A minibinder for a pentatricopeptide repeat protein

A lone arginine sits in a loop of the site considered here, alongside helices that mix leucine and valine with charged side chains. The target is a pentatricopeptide repeat-containing protein from asterids, and its partner is a helical minibinder of 79 residues. Every structure and binding effect described is computed, not measured.

Target sequence: MPDVKAYTVMMNGLCQQGLLDEAKELLVKMEENRCIPNDFTYNTIVKGFLKRERYREATTLLDEMLARGFTADATTSEIVVDLLLAKSQDPAQLEMIKRILPTRKDGKENLE

Starting binder: QMKKVFKKFEKLYEKVKGDKSPAGFIFHLIFNSMKPKAKEDSEKARKKLIKALKVLKFLFKDNKEIKKALEDLIEELKQ

Folding the sequences together gives this model.
Amino acid sequence: MPDVKAYTVMMNGLCQQGLLDEAKELLVKMEENRCIPNDFTYNTIVKGFLKRERYREATTLLDEMLARGFTADATTSEIVVDLLLAKSQDPAQLEMIKRILPTRKDGKENLE
Amino acid sequence: QMKKVFKKFEKLYEKVKGDKSPAGFIFHLIFNSMKPKAKEDSEKARKKLIKALKVLKFLFKDNKEIKKALEDLIEELKQ
Repeated sequence: MPDVKAYTVMMNGLCQQGLLDEAKELLVKMEENRCIPNDFTYNTIVKGFLKRERYREATTLLDEMLARGFTADATTSEIVVDLLLAKSQDPAQLEMIKRILPTRKDGKENLE
Repeated sequence: QMKKVFKKFEKLYEKVKGDKSPAGFIFHLIFNSMKPKAKEDSEKARKKLIKALKVLKFLFKDNKEIKKALEDLIEELKQ
């Protein structure tokens, strides 16, 4: 039975081969098998999608990561920041900027 | 001087550190990525920090205190 580390290693291998859809399916399978993704898991797959310029999907994964209370590591942070700082007209990059705008008013508390 | 500005940037980050919004998360990402570069007193590192501070200024445009602090840091780096 794979543990979190084993799943994350396999996921990293898929990302390095450009098999990003397979990596995403593995993330889903991981939870179905009661193996809870952690900070390292999400940092691995987010980096994989960012490096392959799959920005919309990377943004979705980053949102999932944030929603679960996880944080980006130093290398993930650098990749995201470099993309934010680029002067590209890439719509996925513009969408990422829009998603981080502080005008959201959905401050619902989980305990209620 | 990158070191002086980064110390001020770090103090500003401490005020924002508990901000759970997407803007606060991006501030965290930018701080973490710039921290190792603060030791490089280079033109490339300075320009990158200025760009990063401008992104943060945009993200915090509705927070007068944070926006002003970011503007001051940008001006200090341009000197």

Each mutant is built from, and compared with, the best binder so far, called the working design. All changes are to the binder.

(1) Phe25Tyr adds a hydroxyl to a ring in the binder's second helix. The starting binder has no reliable placement on the target, so Phe25 has no assignable partners. The binder carrying this change is predicted to bind about as well as the working design, and is set aside. Its placement is also uncertain.

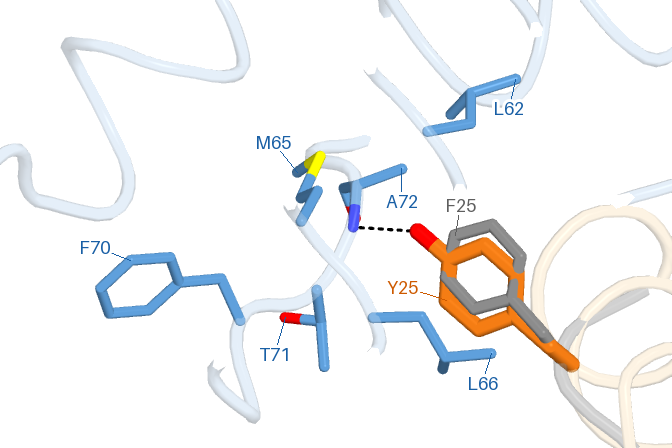
Phe25Tyr, with the old side chain gray, the new one orange and target residues, including Leu62, Leu66 and Phe70, blue. Here and below, any dashes link polar atoms that lie close in one sampled model; a bond that most other predictions lack is treated as absent in the text.

(2) Ala23Phe and Phe25Ile move aromatic bulk along helix 2, while Leu59Ile shifts a branch point in helix 3. The old contacts are again unknown. This mutant's predicted binding falls below that of the working design. With neither binder reliably placed, contacts cannot explain why.

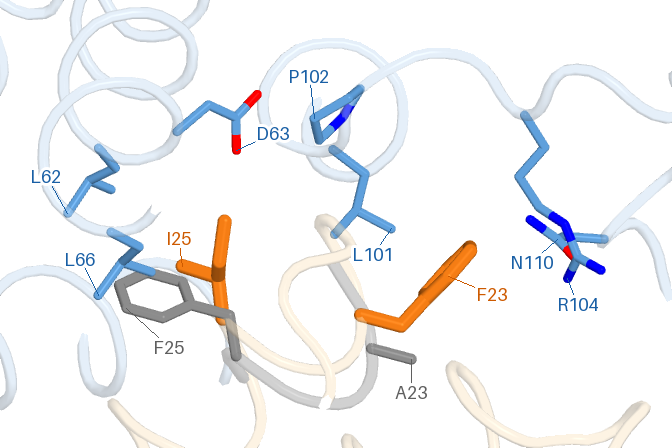
Phe25Ile and Ala23Phe with target Leu66, Leu101 and Pro102.

(3) Pro22Ser and Ser33Ala in helix 2 accompany Phe58Tyr in helix 3, all at positions without established partners. The result is a predicted gain in affinity, and this becomes the working design. A defined interface now appears. Ser22 lies against target Lys98 and hydrogen-bonds to its backbone, Ala33 nestles against target Ser77, Glu78 and Val81, and Tyr58 rests on target Pro91 and Leu94 while hydrogen-bonding to Glu95. Both new hydroxyls plausibly help fix the binder's position, though this mutant cannot apportion credit among the three changes.

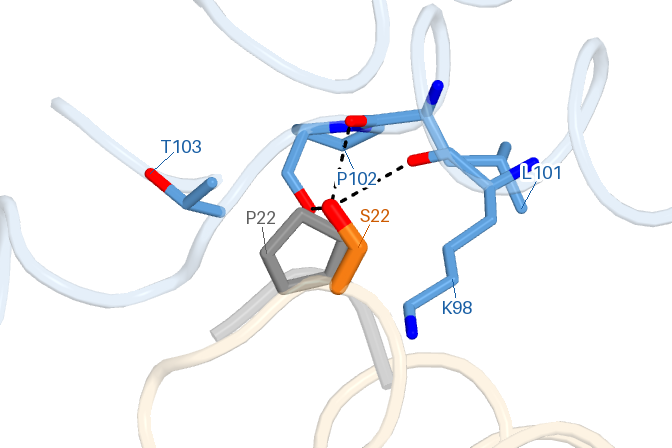
Pro22Ser with target Lys98, Leu101 and Pro102, the earlier binder laid onto the mutant's pose.

(4) Ile26Met straightens a branched helix 2 side chain that touches target Leu84 and Leu101. The binder carrying it is predicted to bind far more weakly than the working design. It has no dependable placement, suggesting that these leucines need isoleucine's compact shape as well as its hydrophobicity.

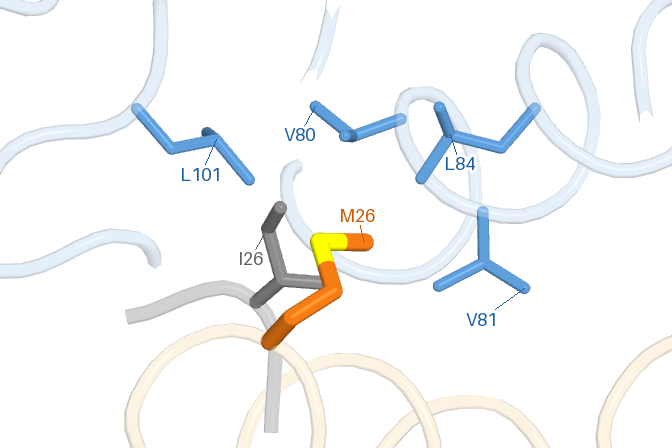
Ile26Met with target Val80, Val81, Leu84 and Leu101.

(5) Leu29Val shortens a helix 2 residue that rests on target Ser77 and Val80. This mutant's modelled binding underperforms that of the working design, and its position on the target becomes uncertain. Valine probably cannot fill the same space, and it is also less suited to a helix.

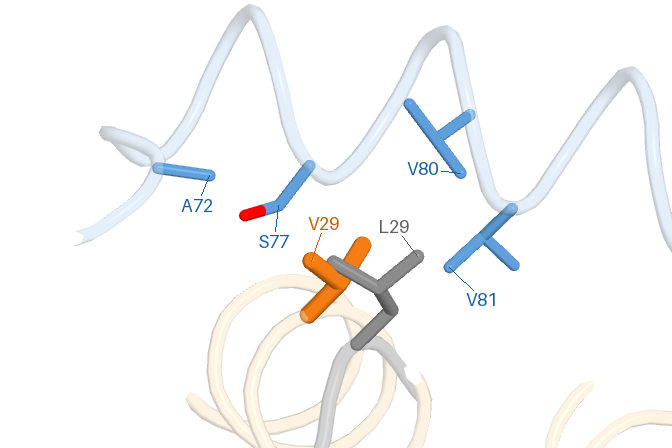
Leu29Val with target Ala72, Ser77, Val80 and Val81.

(6) Ile30Asp and Lys37Asp in helix 2 come with Lys61Arg in a loop. Ile30 covers target Val81, while Lys37 and Lys61 form salt bridges with target Glu78 and Glu95, respectively. A large loss of affinity is predicted, and no clear binding mode survives. Charge against a valine and an acid facing a glutamate are both likely liabilities, although neither is tested alone.

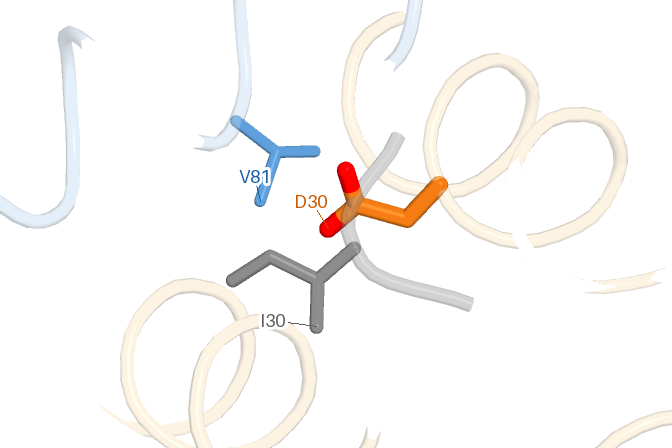
Ile30Asp with target Val81.

(7) Asp19Ala and Lys20Glu alter a binder loop, and Ala52Arg alters helix 3. Asp19 grazes target Arg104, Lys20 shares a backbone hydrogen bond with it, and Ala52 just reaches target Leu85. The binder carrying all three is predicted to bind less well than the working design. It cannot be placed reliably, leaving the cause open, though a long, charged arginine may sit poorly beside that leucine.

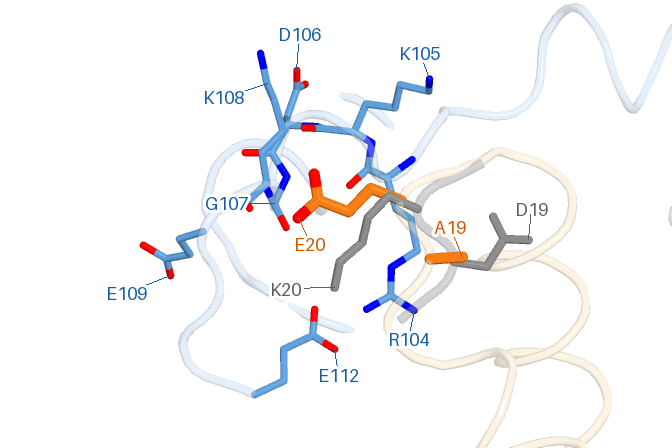
Lys20Glu and Asp19Ala with target Arg104, Lys105 and Asp106, the mutant laid onto the earlier design's pose.

(8) Leu29Val returns with Ala52Ser and Lys61Asn. These positions supply, respectively, packing against target Ser77 and Val80, a glancing contact with Leu85 and the salt bridge to Glu95. This mutant's computed binding falls far short of the working design's, without a settled interface. The drop exceeds that for Leu29Val alone, so the other changes probably add a cost, perhaps by removing the salt bridge.

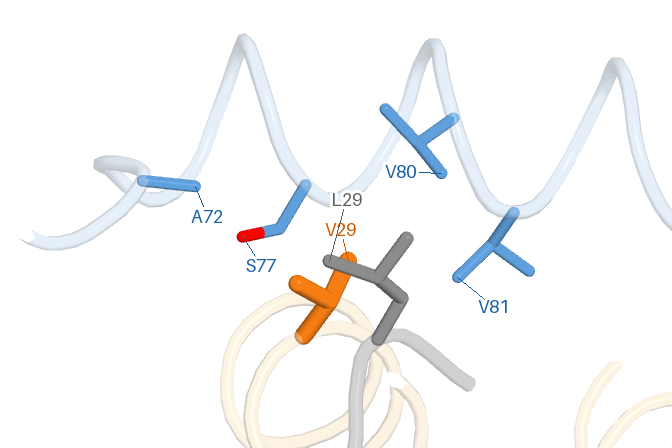
Leu29Val with target Ser77, Val80 and Val81.

(9) Gly18Asp changes a loop residue with no steady partner, Ser22Asp replaces the hydrogen-bond partner of target Lys98, and Leu29Tyr enlarges the side chain on target Ser77 and Val80. Predicted affinity drops sharply, and the placement becomes unreliable. Aspartate cannot donate a hydrogen bond as serine does, and tyrosine may overfill the leucine's space, but their effects cannot be separated.

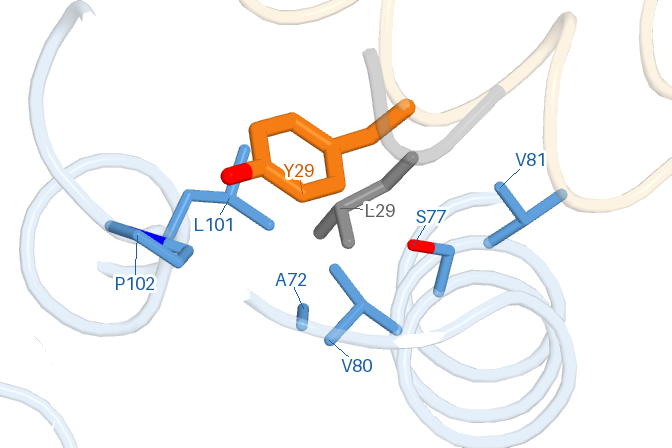
Leu29Tyr with target Ser77, Val80 and Leu101.

(10) Lys51His changes a helix 3 residue lying against target Leu85. The binder carrying it is expected to bind about as well as the working design, which keeps its lysine. His51 retains the contact and adds a hydrogen bond to target Ser88. That bond may merely replace bonds to water, giving little net benefit.

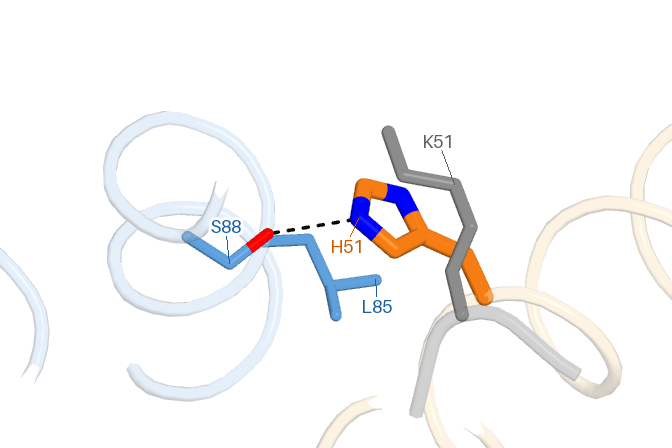
Lys51His with target Leu85 and Ser88.

(11) Gly18His, Ile30Trp and Lys51Thr change the unengaged loop glycine and the residues touching target Val81 and Leu85, respectively. This mutant's predicted binding is far poorer than the working design's, and no trustworthy interface emerges. Tryptophan may be too bulky for the contact with Val81, though the other changes could contribute.

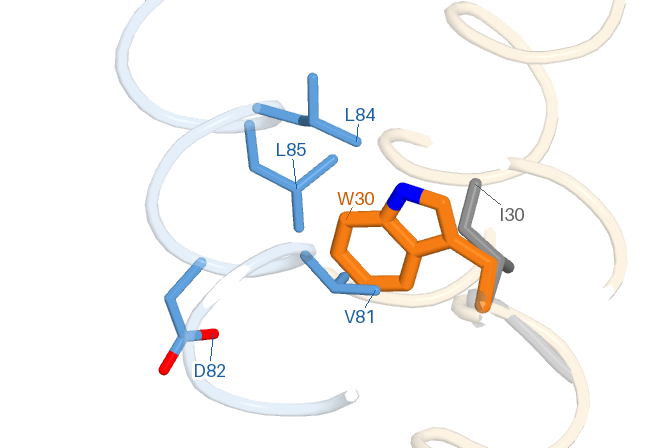
Ile30Trp with target Val81, Leu84 and Leu85, the mutant laid onto the earlier design's pose.

(12) His28Glu puts an acid on helix 2 where histidine only brushes target Arg104. Predicted affinity rises, and the change is carried forward. Glu28 forms a salt bridge with the arginine, so charge pairing is the likely reason. Elsewhere, binder Lys37 and Ala52 settle against target Glu78 and Leu85, respectively.

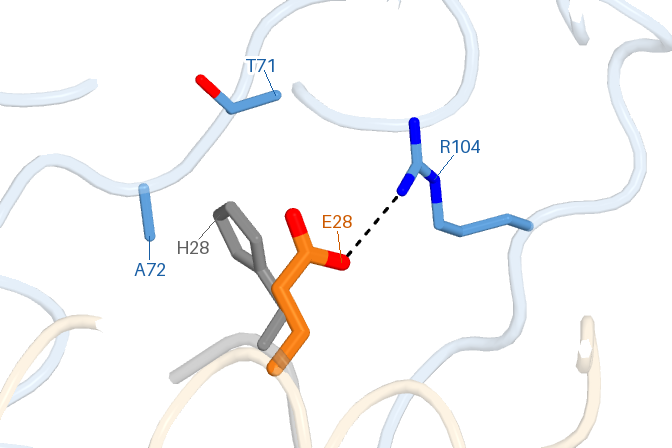
His28Glu with target Thr71, Ala72 and Arg104.

(13) Lys20Gly removes the side chain of a loop residue that leans on target Arg104 and shares a backbone hydrogen bond with it. The binder carrying this change outperforms the working design in predicted binding and replaces it. Gly20 only skims target Thr103 and Arg104, and binder Ala52 eases off target Leu85. However, binder Asn32 gains a hydrogen bond to the backbone of target Ala72, and binder Pro36 meets target Ala74. A more flexible loop may let helix 2 seat better.

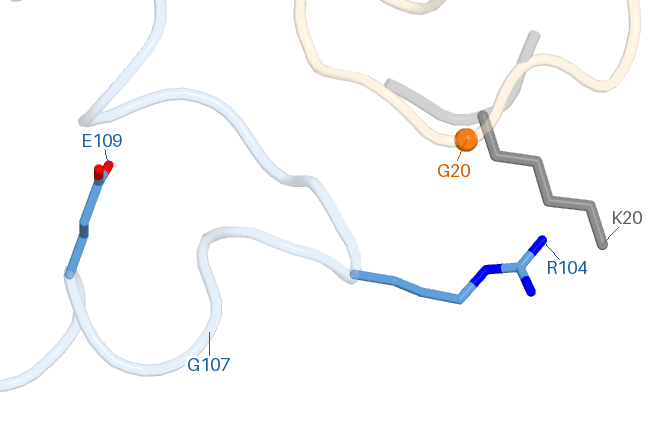
Lys20Gly with target Arg104, Gly107 and Glu109.

(14) Asn32Arg replaces the helix 2 amide bonded to the backbone of target Ala72. This mutant's modelled binding is far weaker than the working design's. Arg32 makes only glancing contact with target Thr71, Ala72, Ala74 and Ser77, although binder Gly20 gains a backbone hydrogen bond with target Arg104. Arginine is probably too long to reproduce asparagine's close-range bond.

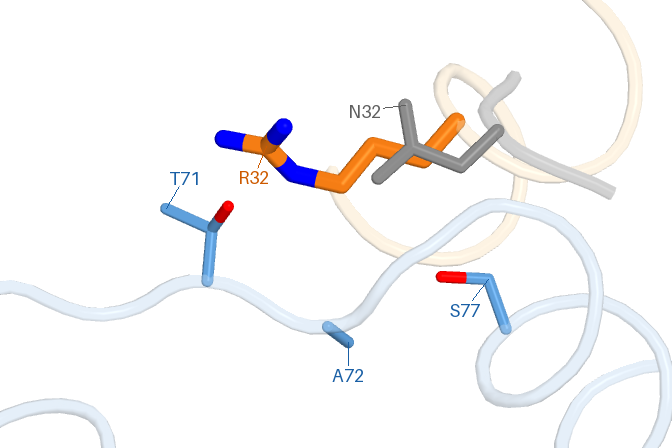
Asn32Arg with target Thr71, Ala72 and Ser77.

(15) Asn32Met replaces the same amide, Ala33Tyr enlarges the residue against target Ser77, Glu78 and Val81, and Ala52Ile enlarges one grazing target Leu85. The predicted loss of affinity is large. Met32 touches target Thr71, Tyr33 touches Glu78 and Val81, and Ile52 touches Val81 and Leu85. Binder Phe25 gains target Leu62, but Ser22 trades target Lys98 for Leu101, and Leu29 leaves target Ser77. Added bulk seems to shift the binder, with new packing failing to repay the lost hydrogen bonds to target Ala72 and Lys98.

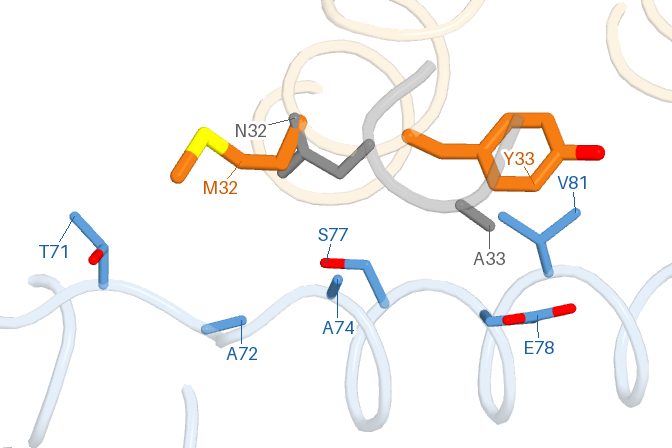
Ala33Tyr and Asn32Met with target Thr71, Ser77, Glu78 and Val81.

(16) Ser22Ala removes the hydroxyl from the helix 2 residue that touches target Lys98 and bonds to its backbone. The binder carrying it is predicted to bind more weakly than the working design. Ala22 keeps the packing but loses the hydrogen bond, which suggests that the bond itself matters.

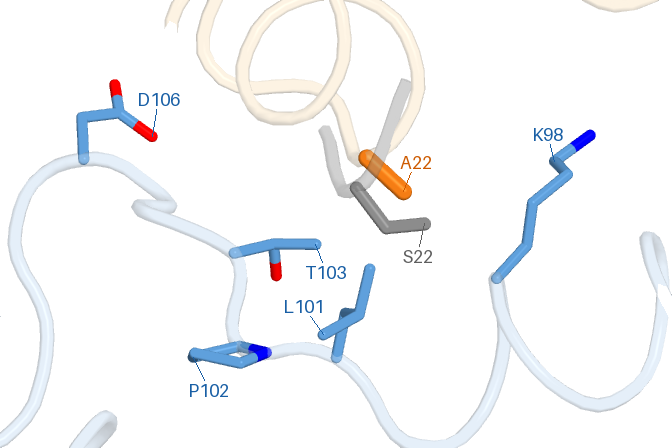
Ser22Ala with target Lys98, Leu101 and Pro102.

(17) Gly18Tyr places a ring at a loop position with no lasting target contact. This mutant's predicted binding surpasses the working design's, and the change is kept. Tyr18 has no steady partner either, so the contacts do not explain the gain.

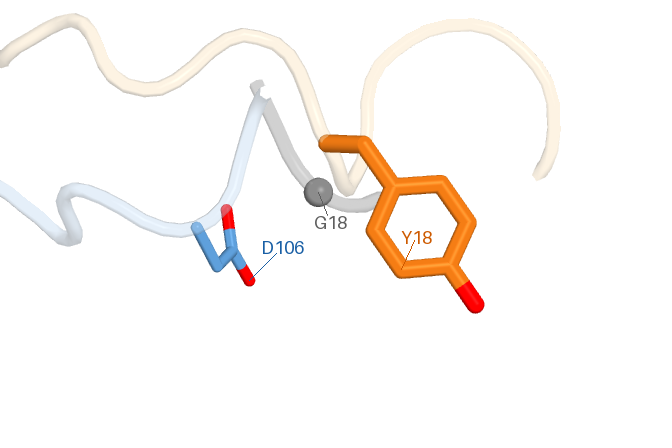
Gly18Tyr with target Asp106.

This last mutant is the best overall, combining Gly18Tyr, Lys20Gly, Pro22Ser, His28Glu, Ser33Ala and Phe58Tyr. It is predicted to bind far better than the starting binder, through a confidently modelled interface.

Final binder: QMKKVFKKFEKLYEKVKYDGSSAGFIFELIFNAMKPKAKEDSEKARKKLIKALKVLKYLFKDNKEIKKALEDLIEELKQ

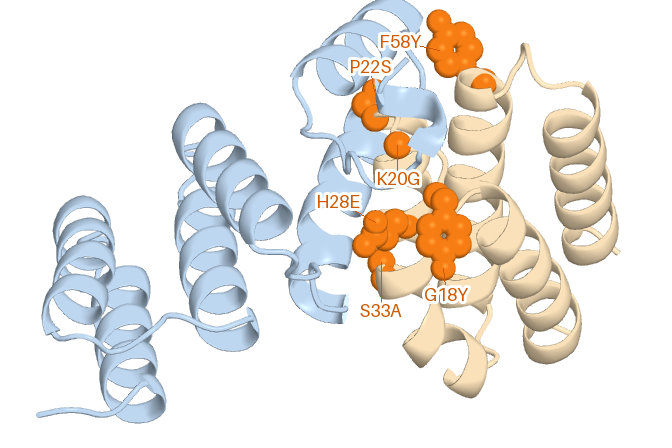
The final complex, with the target pale blue, the binder pale orange and side chains that differ from the start as orange spheres.

The predictions favor a binder whose second helix presents a closely fitted hydrophobic face: Phe25 on target Leu66 and Pro102, Ile26 on Leu101, Leu29 on Ser77 and Val80, and Ile30 on Val81. Compact residues continue it, with Ala33 against target Ser77, Glu78 and Val81, and Pro36 on target Ala74. From helix 3, Lys51 (or histidine) covers target Leu85, and Tyr58 covers target Pro91 and Leu94 while bonding to Glu95.

Around this face, they favor short hydrogen-bond donors, Ser22 and Asn32, for the target backbone at Lys98 and Ala72. They also favor complementary charges: Glu28 for target Arg104, Lys37 for target Glu78, and Lys48 for target Glu78 and Asp82. In the binder's loop, Gly20 and Tyr18 are preferred for less certain reasons. The predictions disfavor methionine at binder position 26, valine at 29, and loss of either donor. On the weaker evidence of combined changes, they also argue against acids at binder positions 22, 30 and 37, and large rings at 29, 30 and 33.